# Recognition of a putative quinol monooxygenase by a minibinder

A tryptophan projects from one strand of the target, offering its broad indole ring beside a tyrosine and an isoleucine. The target is a putative quinol monooxygenase from an uncultured Pseudoteredinibacter species, and the sequence used may be a single domain of it. The starting design, an 82-residue minibinder, lays its second helix across this patch and runs its C-terminal tail into a largely hydrophobic pocket.

Target sequence: MITHSSSLRPFQIPLMIILEGYIQVPMHELSLFKNALQQHIAATQQEPGCVCFRVNQDSERKEIFWVYEEFIDQRAFDFHQQRSRASEWAKASQNCERFYELKEV

Starting binder sequence: MSDAELVERVRARVRELQEDPPVTFEEAMRYLVRVAGEEGVPLRLVRAKRDPDDPTRGRFEFPPDDELRRGGVAALDSPYDI

Folding the sequences together gives this model.
Amino acid sequence: MITHSSSLRPFQIPLMIILEGYIQVPMHELSLFKNALQQHIAATQQEPGCVCFRVNQDSERKEIFWVYEEFIDQRAFDFHQQRSRASEWAKASQNCERFYELKEV
Amino acid sequence: MSDAELVERVRARVRELQEDPPVTFEEAMRYLVRVAGEEGVPLRLVRAKRDPDDPTRGRFEFPPDDELRRGGVAALDSPYDI
Repeated sequence: MITHSSSLRPFQIPLMIILEGYIQVPMHELSLFKNALQQHIAATQQEPGCVCFRVNQDSERKEIFWVYEEFIDQRAFDFHQQRSRASEWAKASQNCERFYELKEV
Repeated sequence: MSDAELVERVRARVRELQEDPPVTFEEAMRYLVRVAGEEGVPLRLVRAKRDPDDPTRGRFEFPPDDELRRGGVAALDSPYDI
């Protein structure tokens, strides 16, 4: 007799984390920000669990950068946040204003 | 110009869009950033947010009138890094 219980619980799949919006850079810090951004993108794209990481300067408002990020789960997002805060990126971006929302999918 | 007058400039432009509203959250954000720039309004005074009834769509958010009259507006800055 084969019974796998009708109470089988589906394996819970971790929710993906999406961060989307824009960041405003002080005009006099644009060069510093852009130089640091190149390394930040490269490092982020090598993180375990980074699915997508796009940061693109607006074509008209040069101080605005559009941001779209996907991480496989909350743990990957938390790792990204901790690494970012401990890196040279944190210093280069410290005076920016951030306008984005987090979404779980 | 006061924060209230600045916000009203953007609110007036958004009113026009609401007759032909943005389709997505991304489109709402891009429109808002463009309009705020054209009107000379700081982005801290205006925000596009996800529509609570349909998270794929955008809606515009403005500070409460009493905050605008006092000249102090709560920061809309995100606590997260990129």

All structures and binding outcomes described here are computed predictions, not measurements. Each round changes the best binder so far, called the incumbent, and is compared with it.

## Round 1: R30Y, A36W, K49V and D81L

With these four changes, predicted affinity is far lower, and the starting design remains the incumbent. In that design, binder R30 rests on target W66, while A36 and K49 graze target R61 and E101, respectively. Binder D81 forms a salt bridge with target R98 and hydrogen-bonds to target W89.

The variant cannot be placed reliably, so its contacts are unknown. It removes three charges and adds a bulky ring to the helix, and no single change can be blamed.

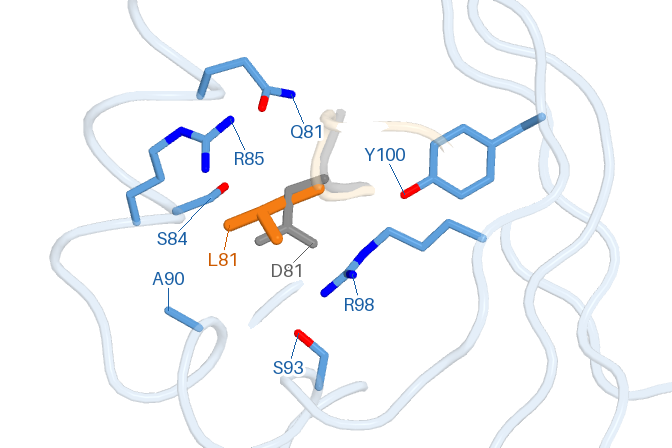
The D81L change is shown with target Q81, R85 and R98, with the old side chain gray, the new one orange and target residues blue. Dashes in these pictures mark polar contacts in a single prediction; some don't hold up in repeat predictions, and the text doesn't count them.

## Round 2: E26G

E26G leaves predicted affinity about the same and is not kept. Binder E26 on the second helix holds its negative charge near that of target E20, whereas glycine only brushes that residue. Removing the apparent repulsion is not enough for a gain. It may be weak, or glycine's poor helix propensity may offset the relief.

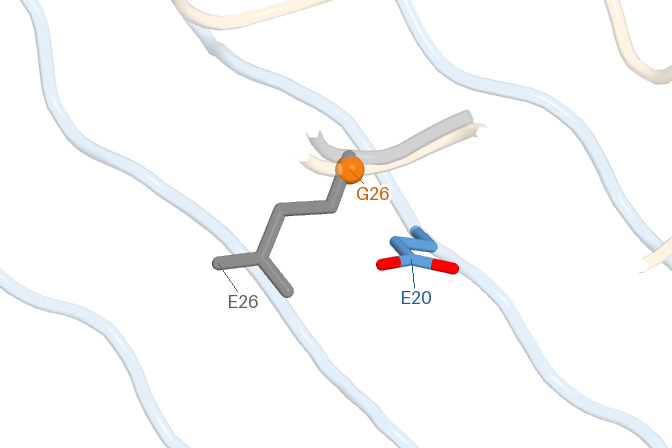
The E26G change is shown beside target E20.

## Round 3: V33W, R44M, R50K and Y80Q

Predicted affinity falls far below the incumbent's, and the set is discarded. Before the changes, binder V33 sits against target Y22, I64 and W66, and R44 lightly touches target E97 and F99. Binder R50, on the first strand, pairs with target E20 and E101, while Y80 in the tail lies against target F77, Q81 and L102.

No dependable arrangement emerges for the variant. Helix, strand and tail are altered together, so their contributions cannot be separated.

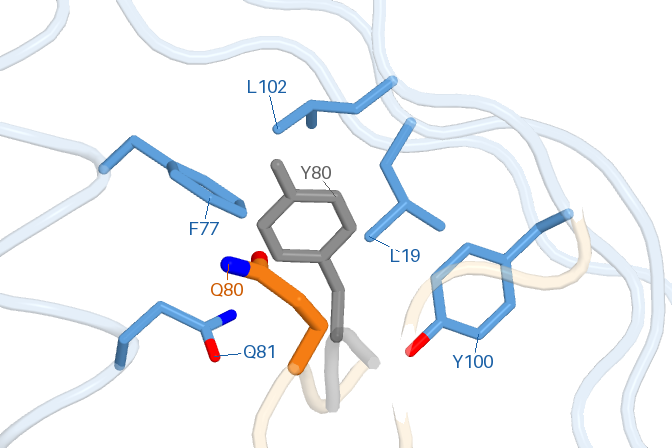
The Y80Q change is shown among target L19, F77, Q81, Y100 and L102.

## Round 4: L43A

L43A alone gives a much lower predicted affinity and is dropped. Binder L43 lies in a loop and leans on the rings of target Y22 and F99. Alanine still touches both, so the partners alone do not explain the loss. A methyl group probably buries much less of these aromatic surfaces than leucine does.

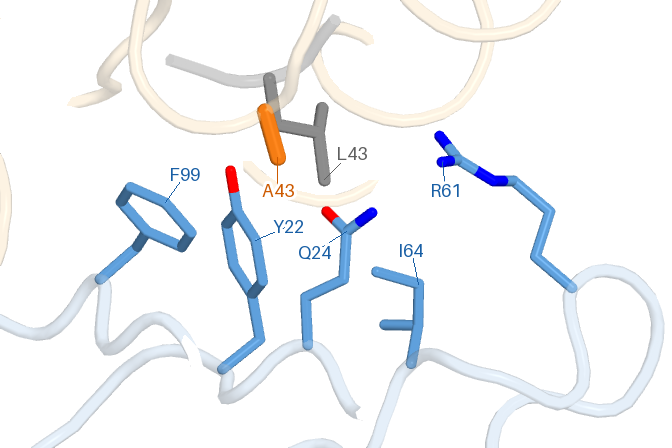
The L43A change is shown with target Y22, Q24, I64 and F99.

## Round 5: V33M

For V33M, predicted affinity is far lower, and valine stays. Methionine reaches the same target residues, Y22, I64 and W66, but the backbone hydrogen bond to target R61 gives way to a packing contact. Nearby, binder M29 loses target Y22 and binder L43 gains target I64. These shifts suggest that the longer side chain disturbs the seating of the helix, despite being suitably hydrophobic.

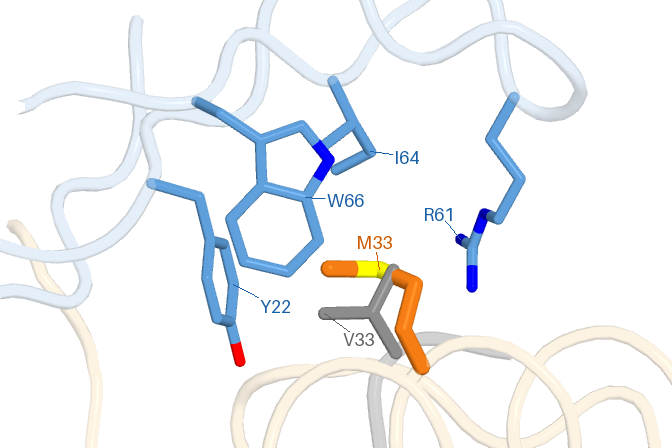
The V33M change is shown against target Y22, R61, I64 and W66.

## Round 6: V33L

V33L also lowers predicted affinity sharply and is set aside. Leucine preserves the packing on target Y22, I64 and W66 and the backbone hydrogen bond to R61. Binder R34 gains a salt bridge to target E60, and some like charges move apart, although binder M29 loses touch with target E20.

Little in these contacts accounts for so large a loss. One inference is that the site needs valine's compact, beta-branched shape.

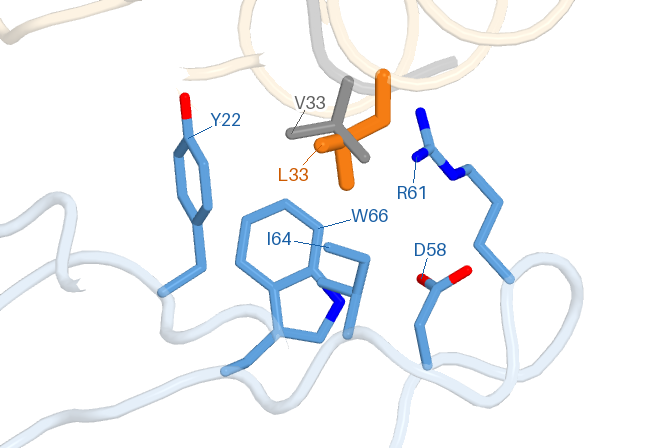
The V33L change is shown with target Y22, D58, R61, I64 and W66.

## Round 7: D81V

Predicted affinity holds about level with D81V, so the incumbent stands. In the tail, valine gives up aspartate's salt bridge to target R98 and hydrogen bond to W89. It keeps the backbone bond to target Q81 and rests on R85.

Its neighbours may compensate. Binder D77 now pairs with target R98, and the backbones of binder P79 and I82 bond to target R85 and W89, respectively.

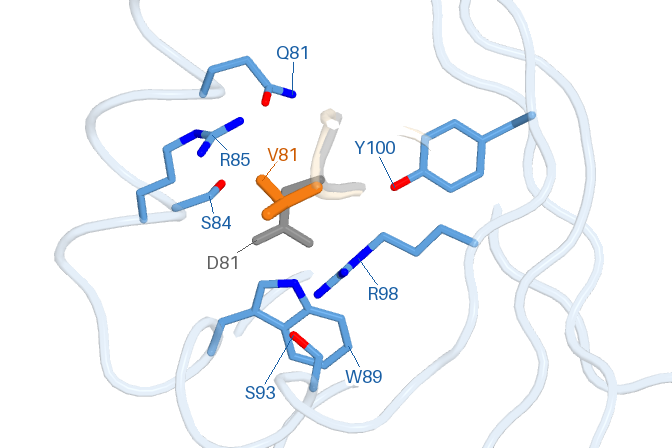
The D81V change is shown near target Q81, R85, W89 and R98.

## Round 8: I82P

I82P makes little difference to predicted affinity and is not adopted. The binder's terminal isoleucine occupies the pocket formed by target I23, V55, V67, W89 and Y100. Proline loses I23 and V55 but retains the backbone hydrogen bonds to target H40 and H80, and binder D81 gains a salt bridge to target R85. Anchoring the chain end may matter more than filling the pocket.

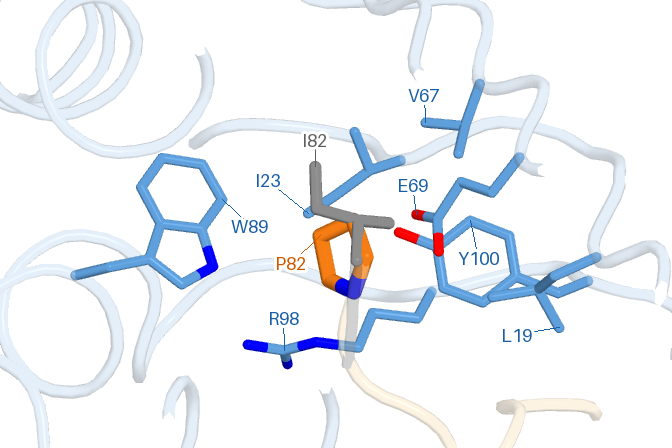
The I82P change is shown among target I23, V67, W89 and Y100.

## Round 9: A36P

Predicted affinity is far lower after A36P, and alanine is retained. Binder A36 only skims target R61, and the variant has no trustworthy modelled placement. Proline lacks the amide hydrogen that a helix uses for its internal bonding, so distortion of the second helix is a likelier cause than the loss of so slight a contact.

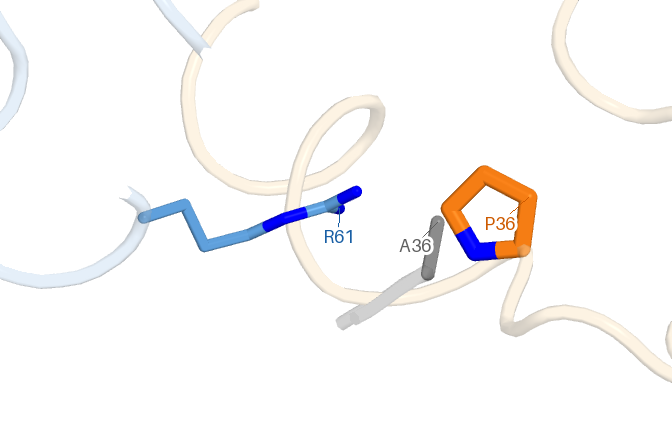
The A36P change is shown beside target R61.

## Round 10: G72T

G72T gives a higher predicted affinity, and the variant becomes the incumbent. Neither glycine nor threonine at this binder loop position makes a lasting contact with the target, so direct interactions do not explain the gain. Threonine allows fewer backbone conformations and might steady the loop leading into the tail.

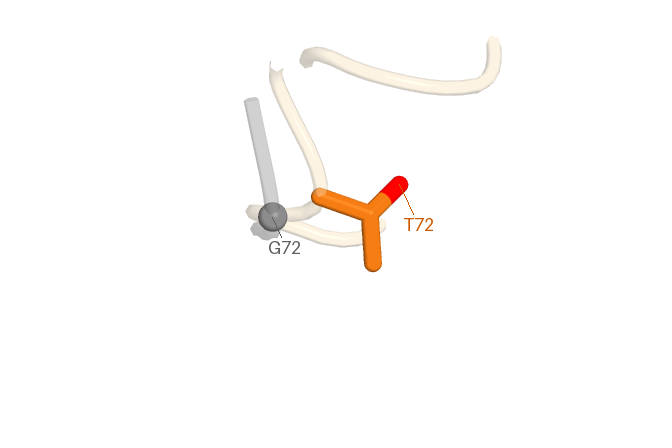
The G72T change is shown with no target residue near enough to be drawn.

## Round 11: I82F

With I82F, predicted affinity is essentially unchanged, and the incumbent keeps isoleucine. Phenylalanine retains that residue's contacts with target V55, V67, W89 and Y100 and extends to target I23, F33, L37, H40 and F53. Its backbone bond to target H40 survives, but the one to H80 does not.

Binder Y80 gains target L19 but loses its backbone bond to target Y100, and binder D81 leaves target S84. The fuller pocket may be offset by these losses along the tail.

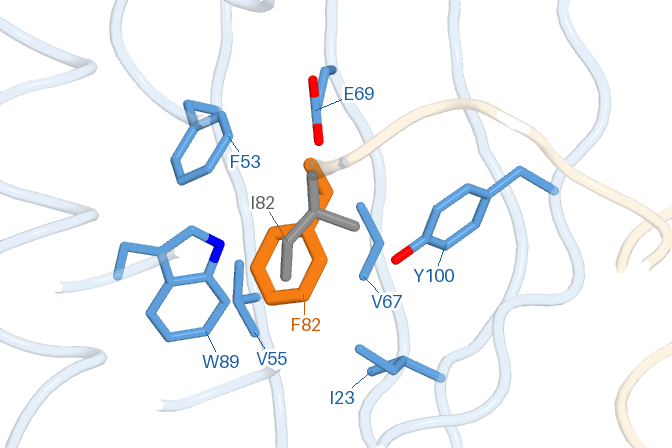
The I82F change is shown with target I23, F53, V55, V67, W89 and Y100.

## Round 12: E26R, L76F, D77Q and I82F

Together these changes yield a higher predicted affinity, and all four join G72T in the new incumbent. Binder R26 replaces a like-charge approach to target E20 with packing and a salt bridge. Binder F76 only grazes target R98 and F99, much as leucine grazed R98. Binder Q77 gives up aspartate's packing and salt bridge with target R98, but still bonds to its backbone and rests on target E97.

Binder F82 again fills the pocket, now with backbone bonds to both target H40 and H80. Binder R50, S78 and Y80 gain packing on target E101, F99 and L19, respectively, though Y80 loses its backbone bond to target Y100. The charge reversal is a plausible contributor, since I82F alone was neutral, but no variant isolates it and the credit belongs to the set.

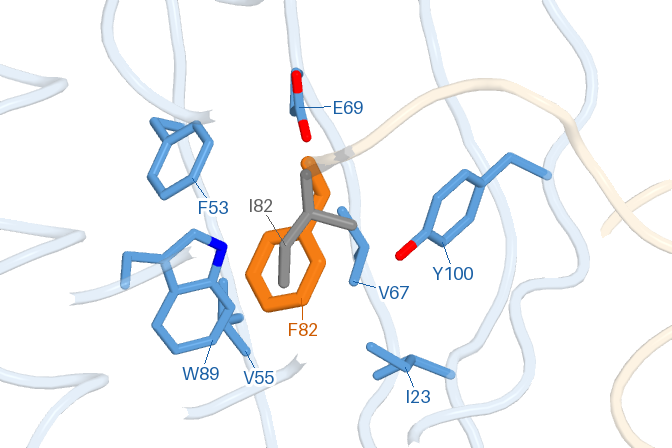
The I82F change is shown amid target I23, F53, V55, V67, W89 and Y100.

## Round 13: R26K

R26K roughly matches the incumbent in predicted affinity, and arginine stays. Lysine keeps the salt bridge to target E20 without arginine's additional packing. Either cation appears to serve, so the guanidinium group seems to offer no special advantage here.

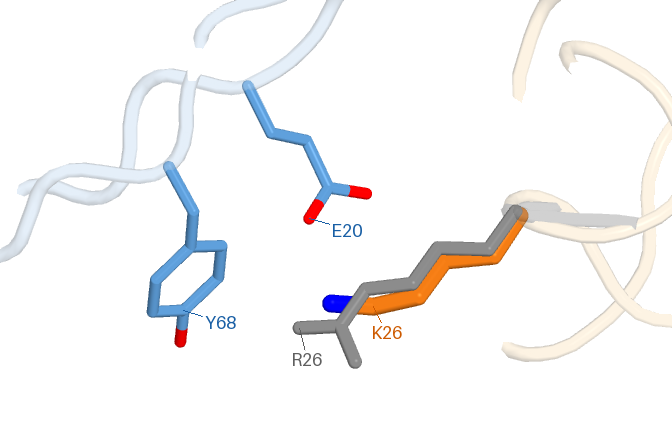
The R26K change is shown with target E20 and Y68.

## Round 14: V33W

A much lower predicted affinity follows V33W, which is rejected. Valine fits against target Y22, I64 and W66, whereas the tryptophan variant finds no well-defined position on the target. This change, earlier made only in company, is thus damaging by itself. As with methionine and leucine, excess size at a close-fitting surface is the likely reason.

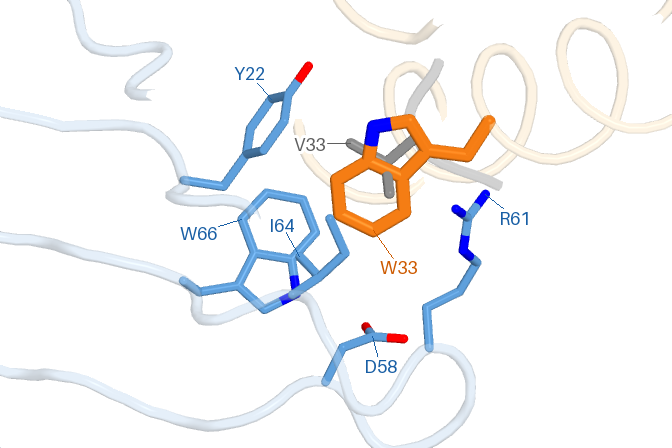
The V33W change is shown facing target Y22, R61, I64 and W66.

## Round 15: F82A

Predicted affinity scarcely moves with F82A, and phenylalanine remains. Of the extensive pocket lining that the ring touches, alanine reaches only target V67 and Y100, yet the backbone bonds to target H40 and H80 persist. The tolerance of isoleucine, proline, phenylalanine and alanine suggests that the terminal backbone matters more than its side chain.

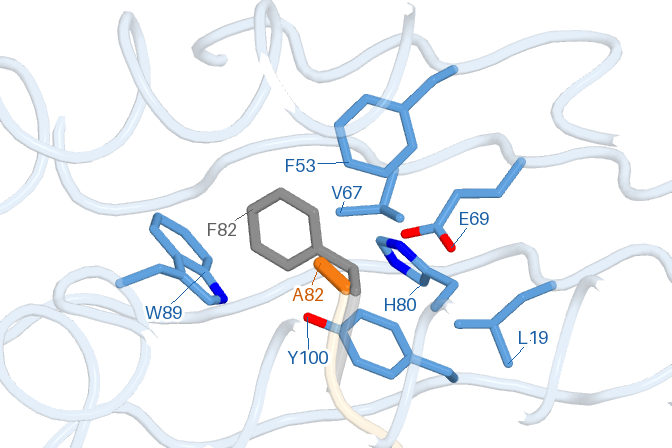
The F82A change is shown among target F53, V67, H80, W89 and Y100.

## Round 16: D81Q

D81Q is about neutral for predicted affinity and is not carried forward. In the incumbent, binder D81 forms salt bridges with target R85 and R98. Glutamine instead lies against target S84 and R85 and hydrogen-bonds to W89, keeping the backbone bond to target Q81. Binder S78 and Y80 lose target F99 and L19, respectively. As with valine, the negative charge appears replaceable by other contacts.

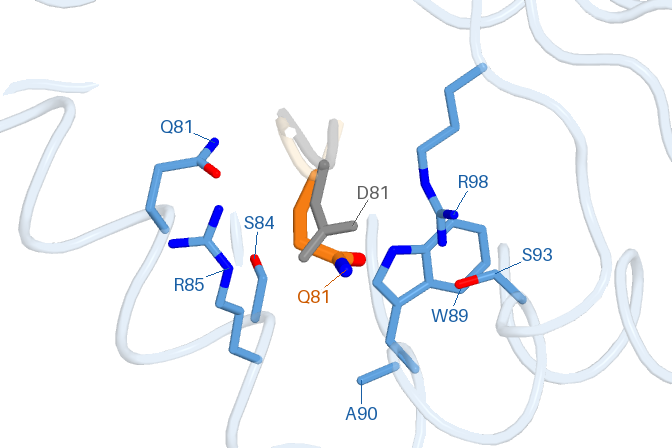
The D81Q change is shown near target Q81, S84, R85, W89 and R98.

## Round 17: F25Y, V33L, P55L and Y80Q

This combination has a far lower predicted affinity, and the incumbent holds. Binder Y25 keeps phenylalanine's contacts with target E20 and E101, and L33 adds packing on target R61 to valine's contacts. Binder L55 loses proline's faint touch on target K103. Binder Q80 retains target F77 and L102 but loses L19 and Q81. Elsewhere in the tail, binder Q77 loses its bond to the backbone of target R98, while binder S78 gains one to that of target Y100.

V33L was harmful alone in an earlier incumbent and may suffice to explain the result. The effects of the other changes remain unresolved.

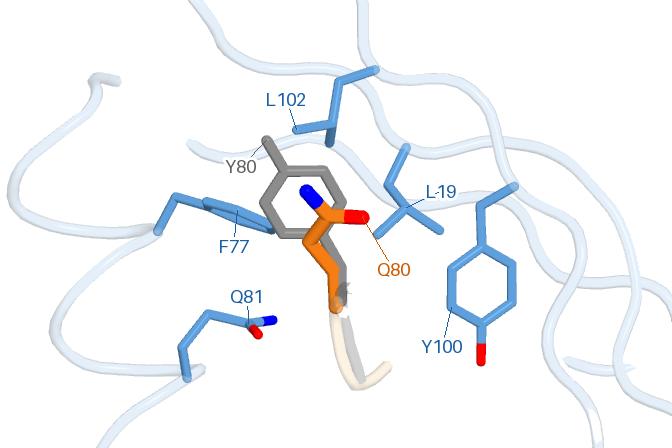
The Y80Q change is shown with target L19, F77, Q81, Y100 and L102.

## What the target asks of a binder

The best design is that of round 12, which carries E26R, G72T, L76F, D77Q and I82F. Its predicted affinity is higher than the starting design's, and its interface is modelled with confidence.

Final binder sequence: MSDAELVERVRARVRELQEDPPVTFREAMRYLVRVAGEEGVPLRLVRAKRDPDDPTRGRFEFPPDDELRRGTVAAFQSPYDF

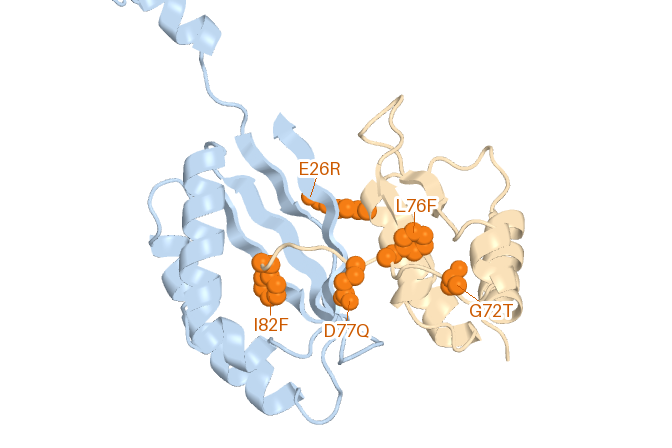
The whole final complex is shown with the target pale blue, the binder pale orange and side chains that differ from the start as orange spheres.

The predictions favor, above all, a close hydrophobic fit on target Y22, I64, W66 and F99. This calls for a compact valine at binder position 33 and the bulk of leucine at 43. They disfavor larger residues at 33, alanine at 43 and proline at helix position 36. Binder F25, M29, R30, R50, S78 and Y80 also line the modelled interface, though none is tested alone.

Opposite target E20, the favored design has arginine at binder position 26, and lysine does about as well. The support for that charge comes jointly with F76, Q77 and F82. Threonine at binder position 72 is favored over glycine by itself, despite having no steady target contact.

At binder positions 81 and 82, the predictions accept varied side chains while the backbone stays bonded to target Q81 and H40, and usually H80. Filling the terminal pocket more completely brings no predicted gain on its own.